Designing a minibinder against Csm2

The target is Csm2 from Bacillota, a small subunit of type III-A CRISPR defense complexes. The site is a largely helical surface where exposed tyrosines and aliphatic side chains lie among charged residues, many of them basic.

Target sequence: MVKLNELTYVTQAENVIKNLEKDRYGNIYLTTSKIRNLLGMISEIYNEAAHETGAELSIDLQSRIQYLKLRFVYEAGRKRAVKDFVEKAGILQYIDHIGKSRDGFLLFCKYMEALVAYHKYYGGRD

Starting binder, 79 residues: DDDYDDEDDEEFIEYMDALHRPLAAFFKEVRDGLSDEELEEKAEKILDKILEQIDDDDDRKMLRSIFEELYDMFKKIFQ

This is the structural model for those sequences.
Amino acid sequence: MVKLNELTYVTQAENVIKNLEKDRYGNIYLTTSKIRNLLGMISEIYNEAAHETGAELSIDLQSRIQYLKLRFVYEAGRKRAVKDFVEKAGILQYIDHIGKSRDGFLLFCKYMEALVAYHKYYGGRD
Amino acid sequence: DDDYDDEDDEEFIEYMDALHRPLAAFFKEVRDGLSDEELEEKAEKILDKILEQIDDDDDRKMLRSIFEELYDMFKKIFQ
């Protein structure tokens, strides 16, 4: 498994989006609305993590990241396009690798933003 | 086939969030001295309030499954 790092996460995000499932017309099944909703789950946690100090996330933030993981699992179980995205992006694995690391979570957030950016770039539908 | 129903998904997600917020608050405030049974009983009351709003049996079963995952997670994190 490839770990996220500051030098490669953008290229990794691009490769994930380029390989998402597409319909017979070449349109990515995962909609822009859905990927933005998935990113929205993260934004409040990100804001709080950015304002904390120290190398470890607070217990509160760690618990909220685990809830985020559960939300991804639930959404993936209900929609094939979300399951495809979660699996190819390695979302659950990367959440597990965050552990208590504040910097690890912040890098995960950057990765999520890159995924959204490339989804829009490659013609994600609204 | 894409099993996508935006309206139902958003409502159920709101139930998930409505369960998570008070459960998180409960575990942050819980003090030493509660037995495992007392802890579970109090947490179950939170779930019951949300279930009162849900008529669909499948949705009720799913939310209970989510509750069990959250409860186990919080117990592990906050002991």
């Amino acid at each position: 498994m490839v770990k996220l790092n500051e030098l490669t996460y953008v290229t990794q995000a691009e490769n994930v989006i380029k390989n998402l499932e597409k319909d017979r017309y070449g349109n990515i099944y995962l909609t822009t609305s859905k990927i933005r909703n998935l990113l929205g789950m993260i934004s409040e946690i990100y804001n709080e993590a950015a304002h904390e100090t120290g190398a470890e996330l607070s217990i509160d933030l760690q618990s909220r990241i685990q809830y985020l993981k559960l939300r991804f699992v639930y959404e993936a179980g209900r929609k094939r396009a979300v399951k495809d995205f979660v699996e190819k992006a390695g979302i659950l694995q990367y959440i597990d690798h965050i552990g208590k690391s504040r910097d690890g979570f912040l890098l995960f957030c950057k990765y999520m933003e890159a995924l959204v950016a490339y989804h829009k770039y490659y013609g994600g539908r609204d | 086939d894409d099993d996508y129903d935006d309206e139902d998904d958003e409502e159920f997600i709101e139930y998930m969030d409505a369960l998570h917020r008070p459960l998180a608050a409960f575990f942050k405030e819980v003090r030493d001295g509660l037995s495992d049974e007392e802890l579970e009983e109090k947490a179950e009351k939170i779930l019951d309030k949300i279930l009162e709003q849900i008529d669909d049996d499948d949705d009720r079963k799913m939310l209970r499954s989510i509750f069990e995952e959250l409860y186990d997670m919080f117990k592990k994190i906050f002991q």

All structures and binding effects described here are computed, and none has been measured in an experiment.

The starting binder engages mainly through helices 1 and 3. On helix 1, its Phe12, Met16 and His20 lie against target Tyr74 or Tyr67, while its Asp9, Asp17 and Lys28 form salt bridges. Helix 3 covers the stretch from target Ile59 to Tyr74. Mutations are always in the binder, and each mutant is built from and compared with the incumbent, the best design so far.

1. What happens when Met16 goes to Val and Met73 to Thr? Predicted affinity is far lower. In the incumbent, binder Met16 rests against target Arg71 and Tyr74, and binder Met73 against target Gln66. The shorter replacements may fail to reach these partners, but the mutant has no reliable bound model, and neither mutation is tested alone.

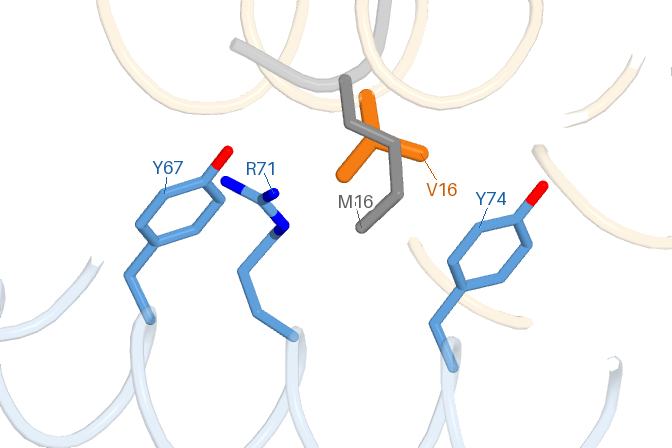
Binder Met16 to Val beside target Tyr67, Arg71 and Tyr74, with the old side chain gray, the new one orange and target residues blue. Dashes in these pictures mark polar contacts in a single prediction; the description keeps to bonds found in a majority of the models.

2. How do His20 to Phe and Ile77 to Val fare? The predicted effect is neutral, and the starting design stays. On helix 1, Phe20 keeps the histidine's contact with target Tyr67 and adds target Arg64. On helix 3, Val77 gives up packing against target Ser63 and only grazes target Ile59. A gain and a loss may be canceling.

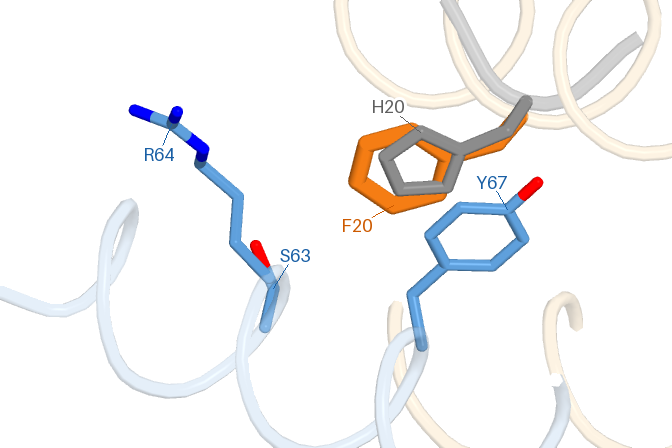
Binder His20 to Phe with target Ser63, Arg64 and Tyr67.

3. What follows from Asp3 to Gln and Met16 to Pro? The predicted effect is strongly negative, and the mutant cannot be placed with confidence. The backbone of binder Asp3, in the N-terminal loop, normally hydrogen-bonds to target Lys79. Proline is a plausible culprit, since it lacks the amide hydrogen a helix needs and replaces a methionine central to the interface.

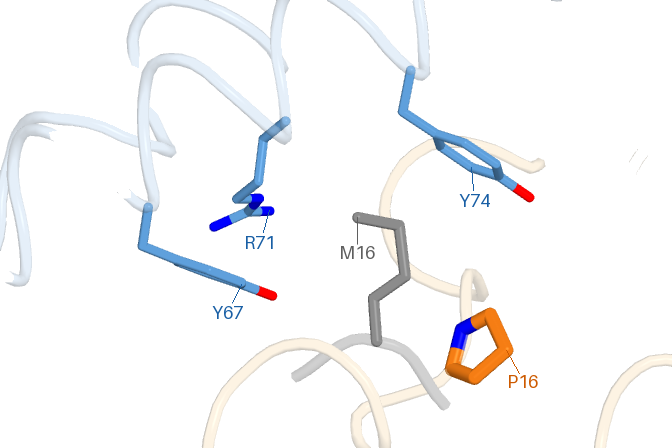
Binder Met16 to Pro with target Tyr67, Arg71 and Tyr74.

4. What about Asp9 to Pro with Met62 to Ile? Predicted affinity is lower. Proline cannot reproduce the salt bridges from binder Asp9 to target Arg78 and Lys79, and isoleucine reshapes a helix 3 side chain that leans on target Tyr74. Either could matter, and the bound arrangement is too uncertain to say which.

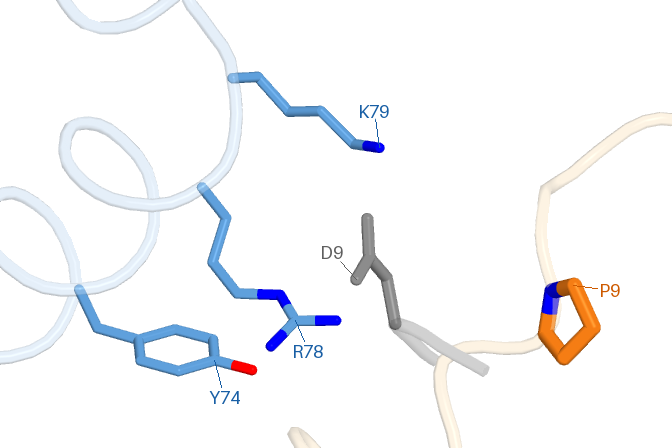
Binder Asp9 to Pro, overlaid on the incumbent's pose, with target Tyr74, Arg78 and Lys79.

5. How does the binder respond to Asp9 to Ser, Met16 to Ile, Leu70 to Thr and Met73 to Tyr? The predicted effect is negative, with no dependable picture of the complex. Serine removes the charge facing target Arg78 and Lys79. Threonine puts a small polar group where binder Leu70 meets target Tyr67 and the target's own Leu70. Both are plausible costs, though the four mutations cannot be separated.

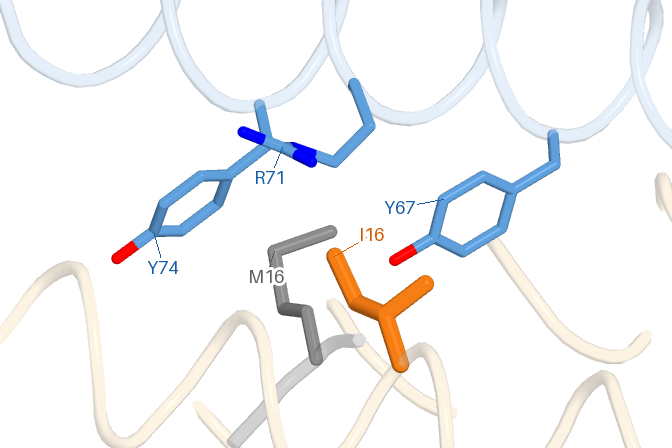
Binder Met16 to Ile with target Tyr67, Arg71 and Tyr74.

6. What comes of Asp2 to Arg, Asp5 to Trp, Ile13 to Asn and Lys28 to Val? This mutant has far lower predicted affinity and no trustworthy placement. In the incumbent, binder Ile13 touches target Glu75 and binder Lys28 pairs with target Asp60, while the two loop aspartates make little contact. Making position 13 polar may hurt, as may reducing the loop's negative charge near a basic surface.

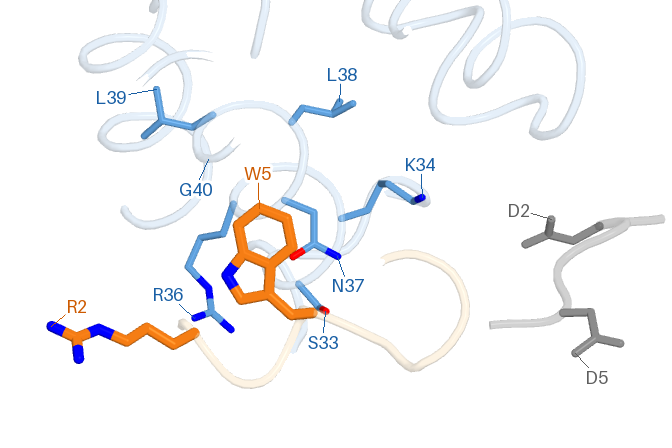
Binder Asp5 to Trp and Asp2 to Arg, overlaid on the incumbent's pose, with target residues including Lys34, Arg36 and Asn37.

7. What is the effect of Asp9 to Gln and Asp17 to Asn? It is predicted to be strongly negative, and no clear binding mode emerges. Binder Asp9 pairs with target Arg78 and Lys79, and binder Asp17 pairs with target Arg71 while hydrogen-bonding to target Tyr67. Amides can still form hydrogen bonds but carry no charge, which suggests that at least one of these helix 1 charges matters.

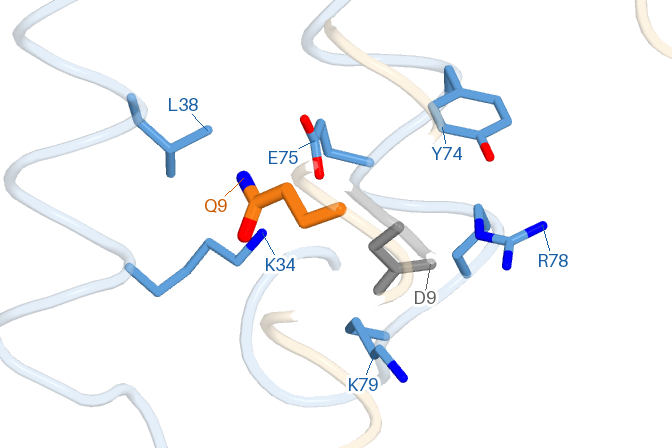
Binder Asp9 to Gln, overlaid on the incumbent's pose, with target residues including Lys34, Arg78 and Lys79.

8. Where do Lys28 to Leu and Ile77 to Val lead? Predicted affinity is lower. Leucine cannot form the lysine's salt bridge with target Asp60, and valine shortens the side chain facing target Ser63. Changing both may loosen this end of the interface, although the new contacts cannot be modeled reliably.

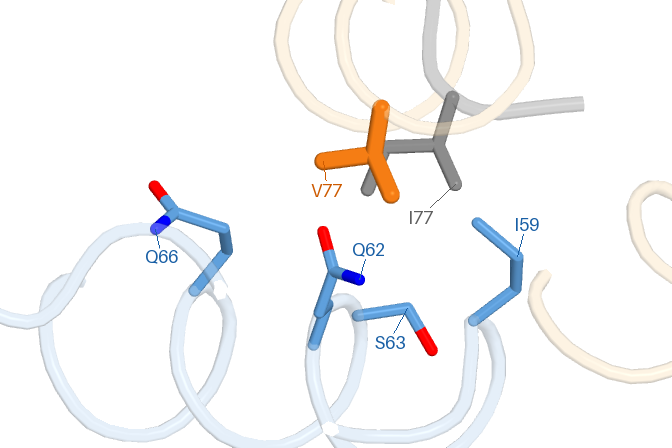
Binder Ile77 to Val with target Ile59, Gln62, Ser63 and Gln66.

9. How do Asp17 to Trp and Phe78 to Leu compare with the incumbent? The predicted effect is large and negative, leaving the binder's position uncertain. A bulky neutral ring replaces the carboxylate that engages target Arg71 and Tyr67, and a smaller side chain replaces the phenylalanine against target Ile59. The result fits a need for binder Asp17 without isolating it.

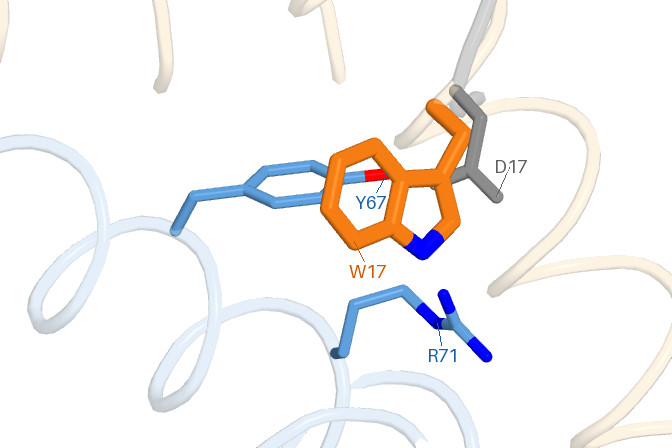
Binder Asp17 to Trp, overlaid on the incumbent's pose, with target Tyr67 and Arg71.

10. What if Asp1 to Asn and Asp2 to His join His20 to Phe and Ile77 to Val? Predicted affinity is higher, and all four mutations pass into a new incumbent. Binder Phe20 spreads over target Ser63, Arg64 and Tyr67, and binder Val77 settles against target Ile59. The first two binder residues, previously without steady partners, now brush target Gly77 and Arg78. Only they distinguish this design from mutant 2, so that pair appears to tip the balance, though such light contacts hardly explain why.

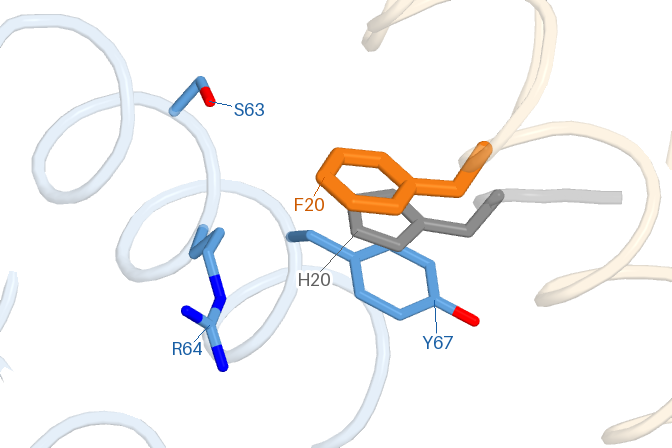
Binder His20 to Phe with target Ser63, Arg64 and Tyr67.

11. What do Ala24 to Arg and Phe74 to Leu do? Their predicted effect is positive, and both are carried forward. On helix 1, Ala24 has no steady partner, whereas arginine reaches target Asp60 to form a salt bridge and lies along target Arg64 despite their like charges. On helix 3, Leu74 only skims target Ser63, where phenylalanine packs. The new charge pair is a likely contributor, but the mutations are tested only together.

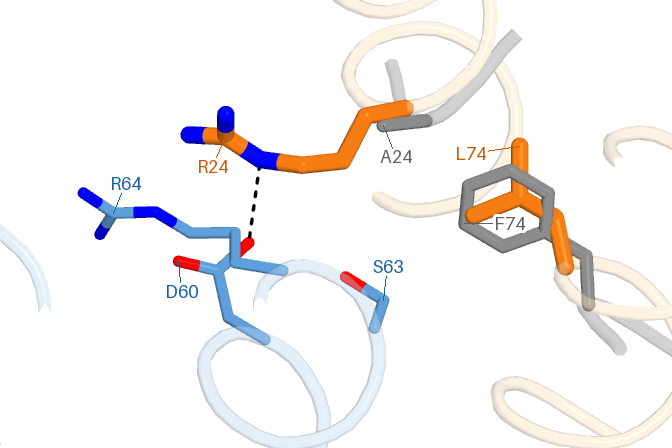
Binder Ala24 to Arg and Phe74 to Leu with target Asp60, Ser63 and Arg64.

12. How does a mutant with Phe12 to Leu, Ile13 to Tyr, Phe20 to His and Leu70 to Lys perform? Its predicted affinity is far lower, and it finds no convincing fit. All four original side chains pack along the stretch from target Arg64 to Glu75. Lysine may bury a charge against target Tyr67 and Leu70, and tyrosine may crowd the space beside target Arg71, Tyr74 and Glu75.

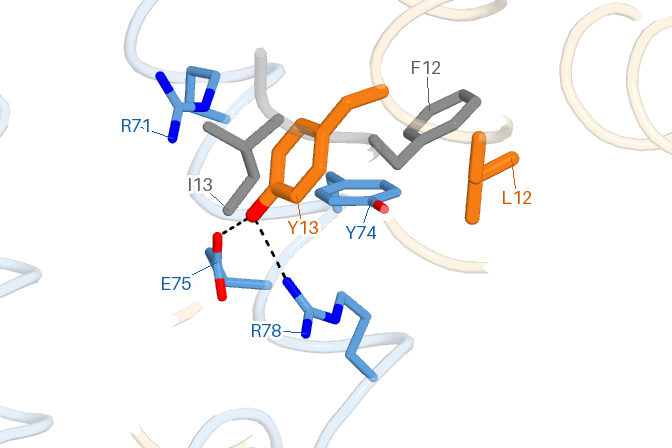
Binder Ile13 to Tyr and Phe12 to Leu with target Arg71, Tyr74, Glu75 and Arg78.

13. What results from Ile13 to Val, Phe20 to Leu, Leu70 to Ala and Leu74 to Ala? The predicted effect is strongly negative. Every replacement is nonpolar but smaller, so the binder probably covers target Tyr67, Leu70 and Tyr74 less well, and its own helices may pack more loosely. Without a reliable complex, this remains an inference.

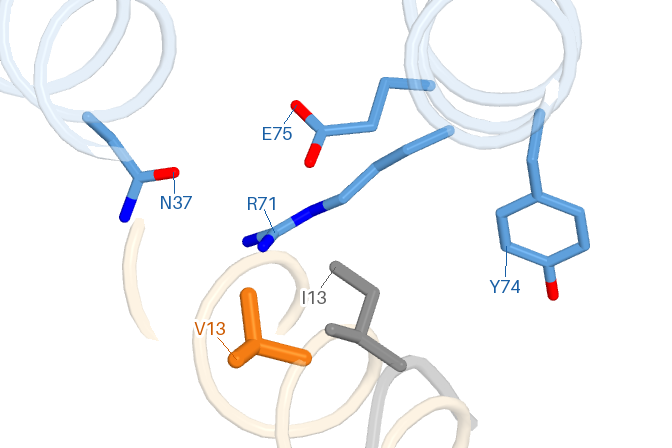
Binder Ile13 to Val with target Asn37, Arg71, Tyr74 and Glu75.

14. What happens with Lys28 to Gly and Phe78 to Glu? Predicted affinity is much lower. Binder position 28 loses target Asp60, and position 78 loses target Ile59 and Ser63. The binder also shifts: its Asp9 and Phe12 release target Arg78 and Tyr74, and its Ile50 and Gln53 move in. Glycine may weaken helix 1, while glutamate probably suits a nonpolar patch beside an aspartate poorly.

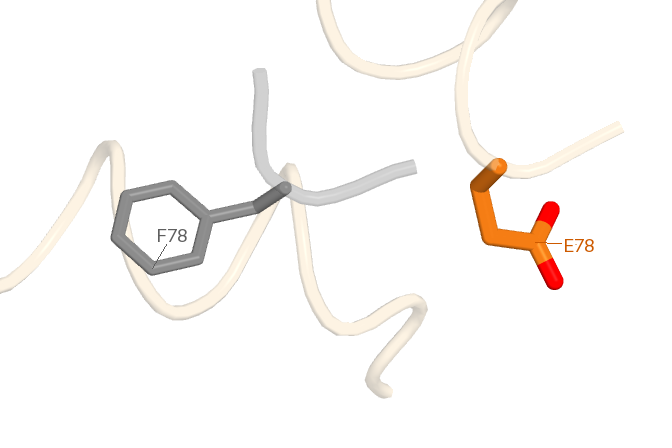
Binder Phe78 to Glu, with the incumbent overlaid on the new pose and no target residue near enough to draw.

15. How do Asp3 to Trp and Met16 to Ile turn out? Predicted affinity is about unchanged, so neither is kept. Binder Trp3 reaches target Glu21, Tyr29, Arg80 and Ala81, where aspartate only grazes target Arg78. Binder Ile16 holds target Tyr67 and Tyr74 but loses target Arg71. The loop's gain may offset that loss, or both mutations may matter little.

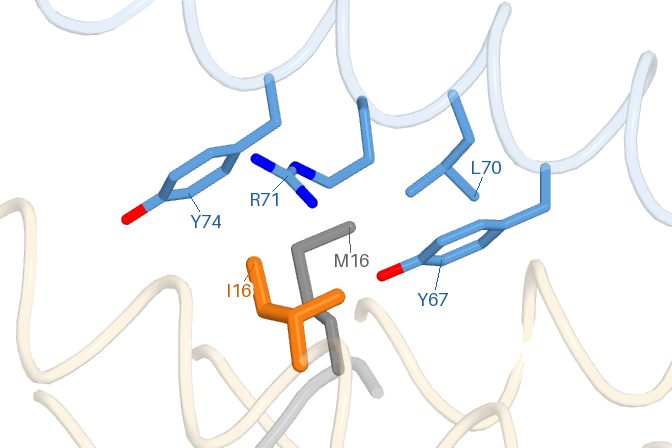
Binder Met16 to Ile with target Tyr67, Leu70, Arg71 and Tyr74.

16. What about Phe12 to Met, Ile66 to Leu, Glu69 to Trp and Leu70 to Phe? The predicted effect is neutral, and the incumbent stands. Binder Met12 still meets target Tyr74, and binder Phe70 still meets target Tyr67 and Leu70. Binder Leu66 and Trp69 turn glancing contacts with target Leu70 into fuller packing. This patch seems to accept various large nonpolar groups without rewarding extra bulk.

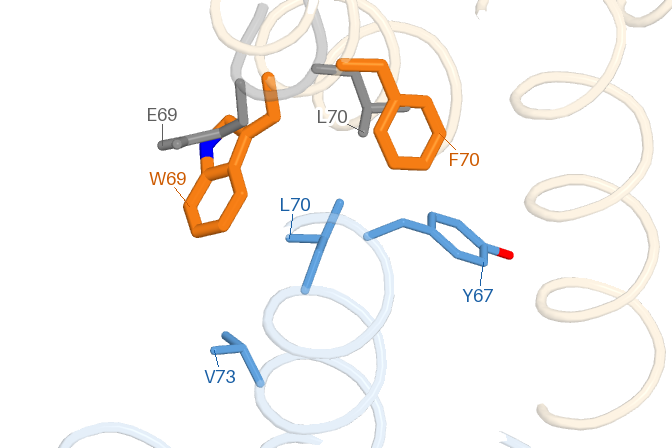
Binder Leu70 to Phe and Glu69 to Trp with target Tyr67, Leu70 and Val73.

17. What follows from Asp17 to Met and Phe20 to Lys? Predicted affinity is far lower, with no well-defined complex. Methionine cannot replace the aspartate's salt bridge to target Arg71 or its side-chain hydrogen bond to target Tyr67. Lysine swaps the ring lying on target Arg64 and Tyr67 for a positive charge, which the nearby arginines may repel.

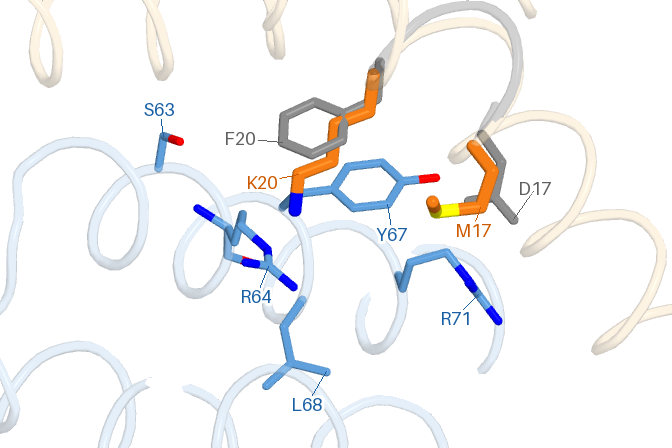
Binder Phe20 to Lys and Asp17 to Met, overlaid on the incumbent's pose, with target residues including Arg64, Tyr67 and Arg71.

18. How does the design respond to Asn1 to His and Phe20 to Arg? The predicted effect is strongly negative, and the bound geometry is unresolved. Binder Asn1 only brushes target Arg80, so suspicion falls on position 20. As in mutant 17, a cation replaces a ring next to target Arg64 and Tyr67, this time with binder Asp17 intact.

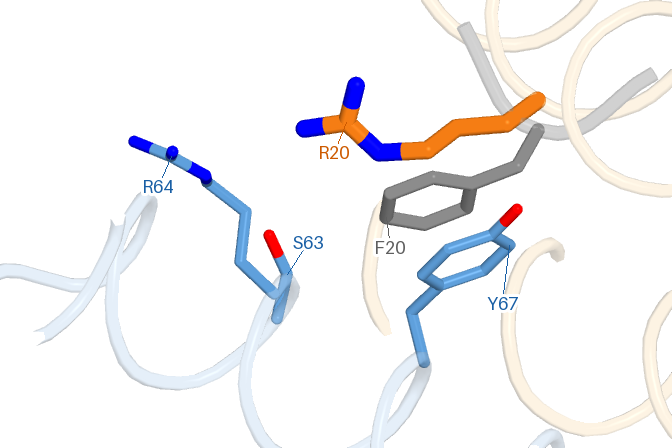
Binder Phe20 to Arg with target Ser63, Arg64 and Tyr67.

19. What comes of Lys28 to Leu and Leu70 to Ile? Predicted affinity is higher, and this mutant becomes the incumbent. Binder Leu28 rests on target Asp60 without the salt bridge, and binder Ile70 touches target Tyr67 and Leu70 more lightly than leucine does. The gains appear elsewhere: binder Phe12 and the backbone of binder Asp8 engage target Arg78, and binder Met16 reaches target Leu70. Unlike mutant 8, this binder has Arg24 to pair with target Asp60, which may make the lysine dispensable.

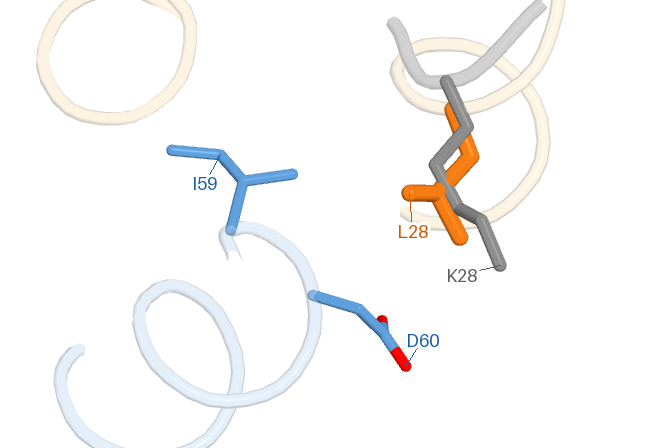
Binder Lys28 to Leu with target Ile59 and Asp60.

Mutant 19 is the best design overall, with far higher predicted affinity than the start and a confidently modeled interface. It carries Asp1 to Asn, Asp2 to His, His20 to Phe, Ala24 to Arg, Lys28 to Leu, Leu70 to Ile, Phe74 to Leu and Ile77 to Val.

Final sequence: NHDYDDEDDEEFIEYMDALFRPLRAFFLEVRDGLSDEELEEKAEKILDKILEQIDDDDDRKMLRSIFEEIYDMLKKVFQ

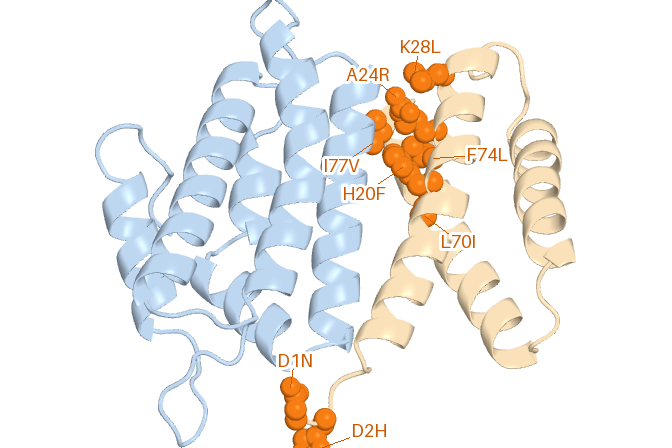
The final complex, with the target pale blue, the binder pale orange and side chains that differ from the start as orange spheres.

The predictions favor a nonpolar center flanked by matched charges, although each position's role is inferred from combined mutations. Helix 1 carries much of the interface. It does best with sizable nonpolar side chains at binder positions 12, 13 and 16, around target Arg71 and Tyr74, and with phenylalanine at 20 against target Arg64 and Tyr67. Aspartates are favored at binder positions 9 and 17, the first facing target Lys34 and Arg78, the second target Arg71 and Tyr67. Arginine at binder position 24 complements target Asp60, and with it present, leucine suits position 28.

On helix 3, the predictions favor nonpolar residues at 73, 77 and 78 to cover the stretch from target Ile59 to Leu70, and a nonpolar side chain of at least leucine's size at binder position 70. They argue against proline or glycine in helix 1, neutralizing binder Asp9 and Asp17, a positive charge at position 20, an acid at 78, and shrinking several packing residues at once.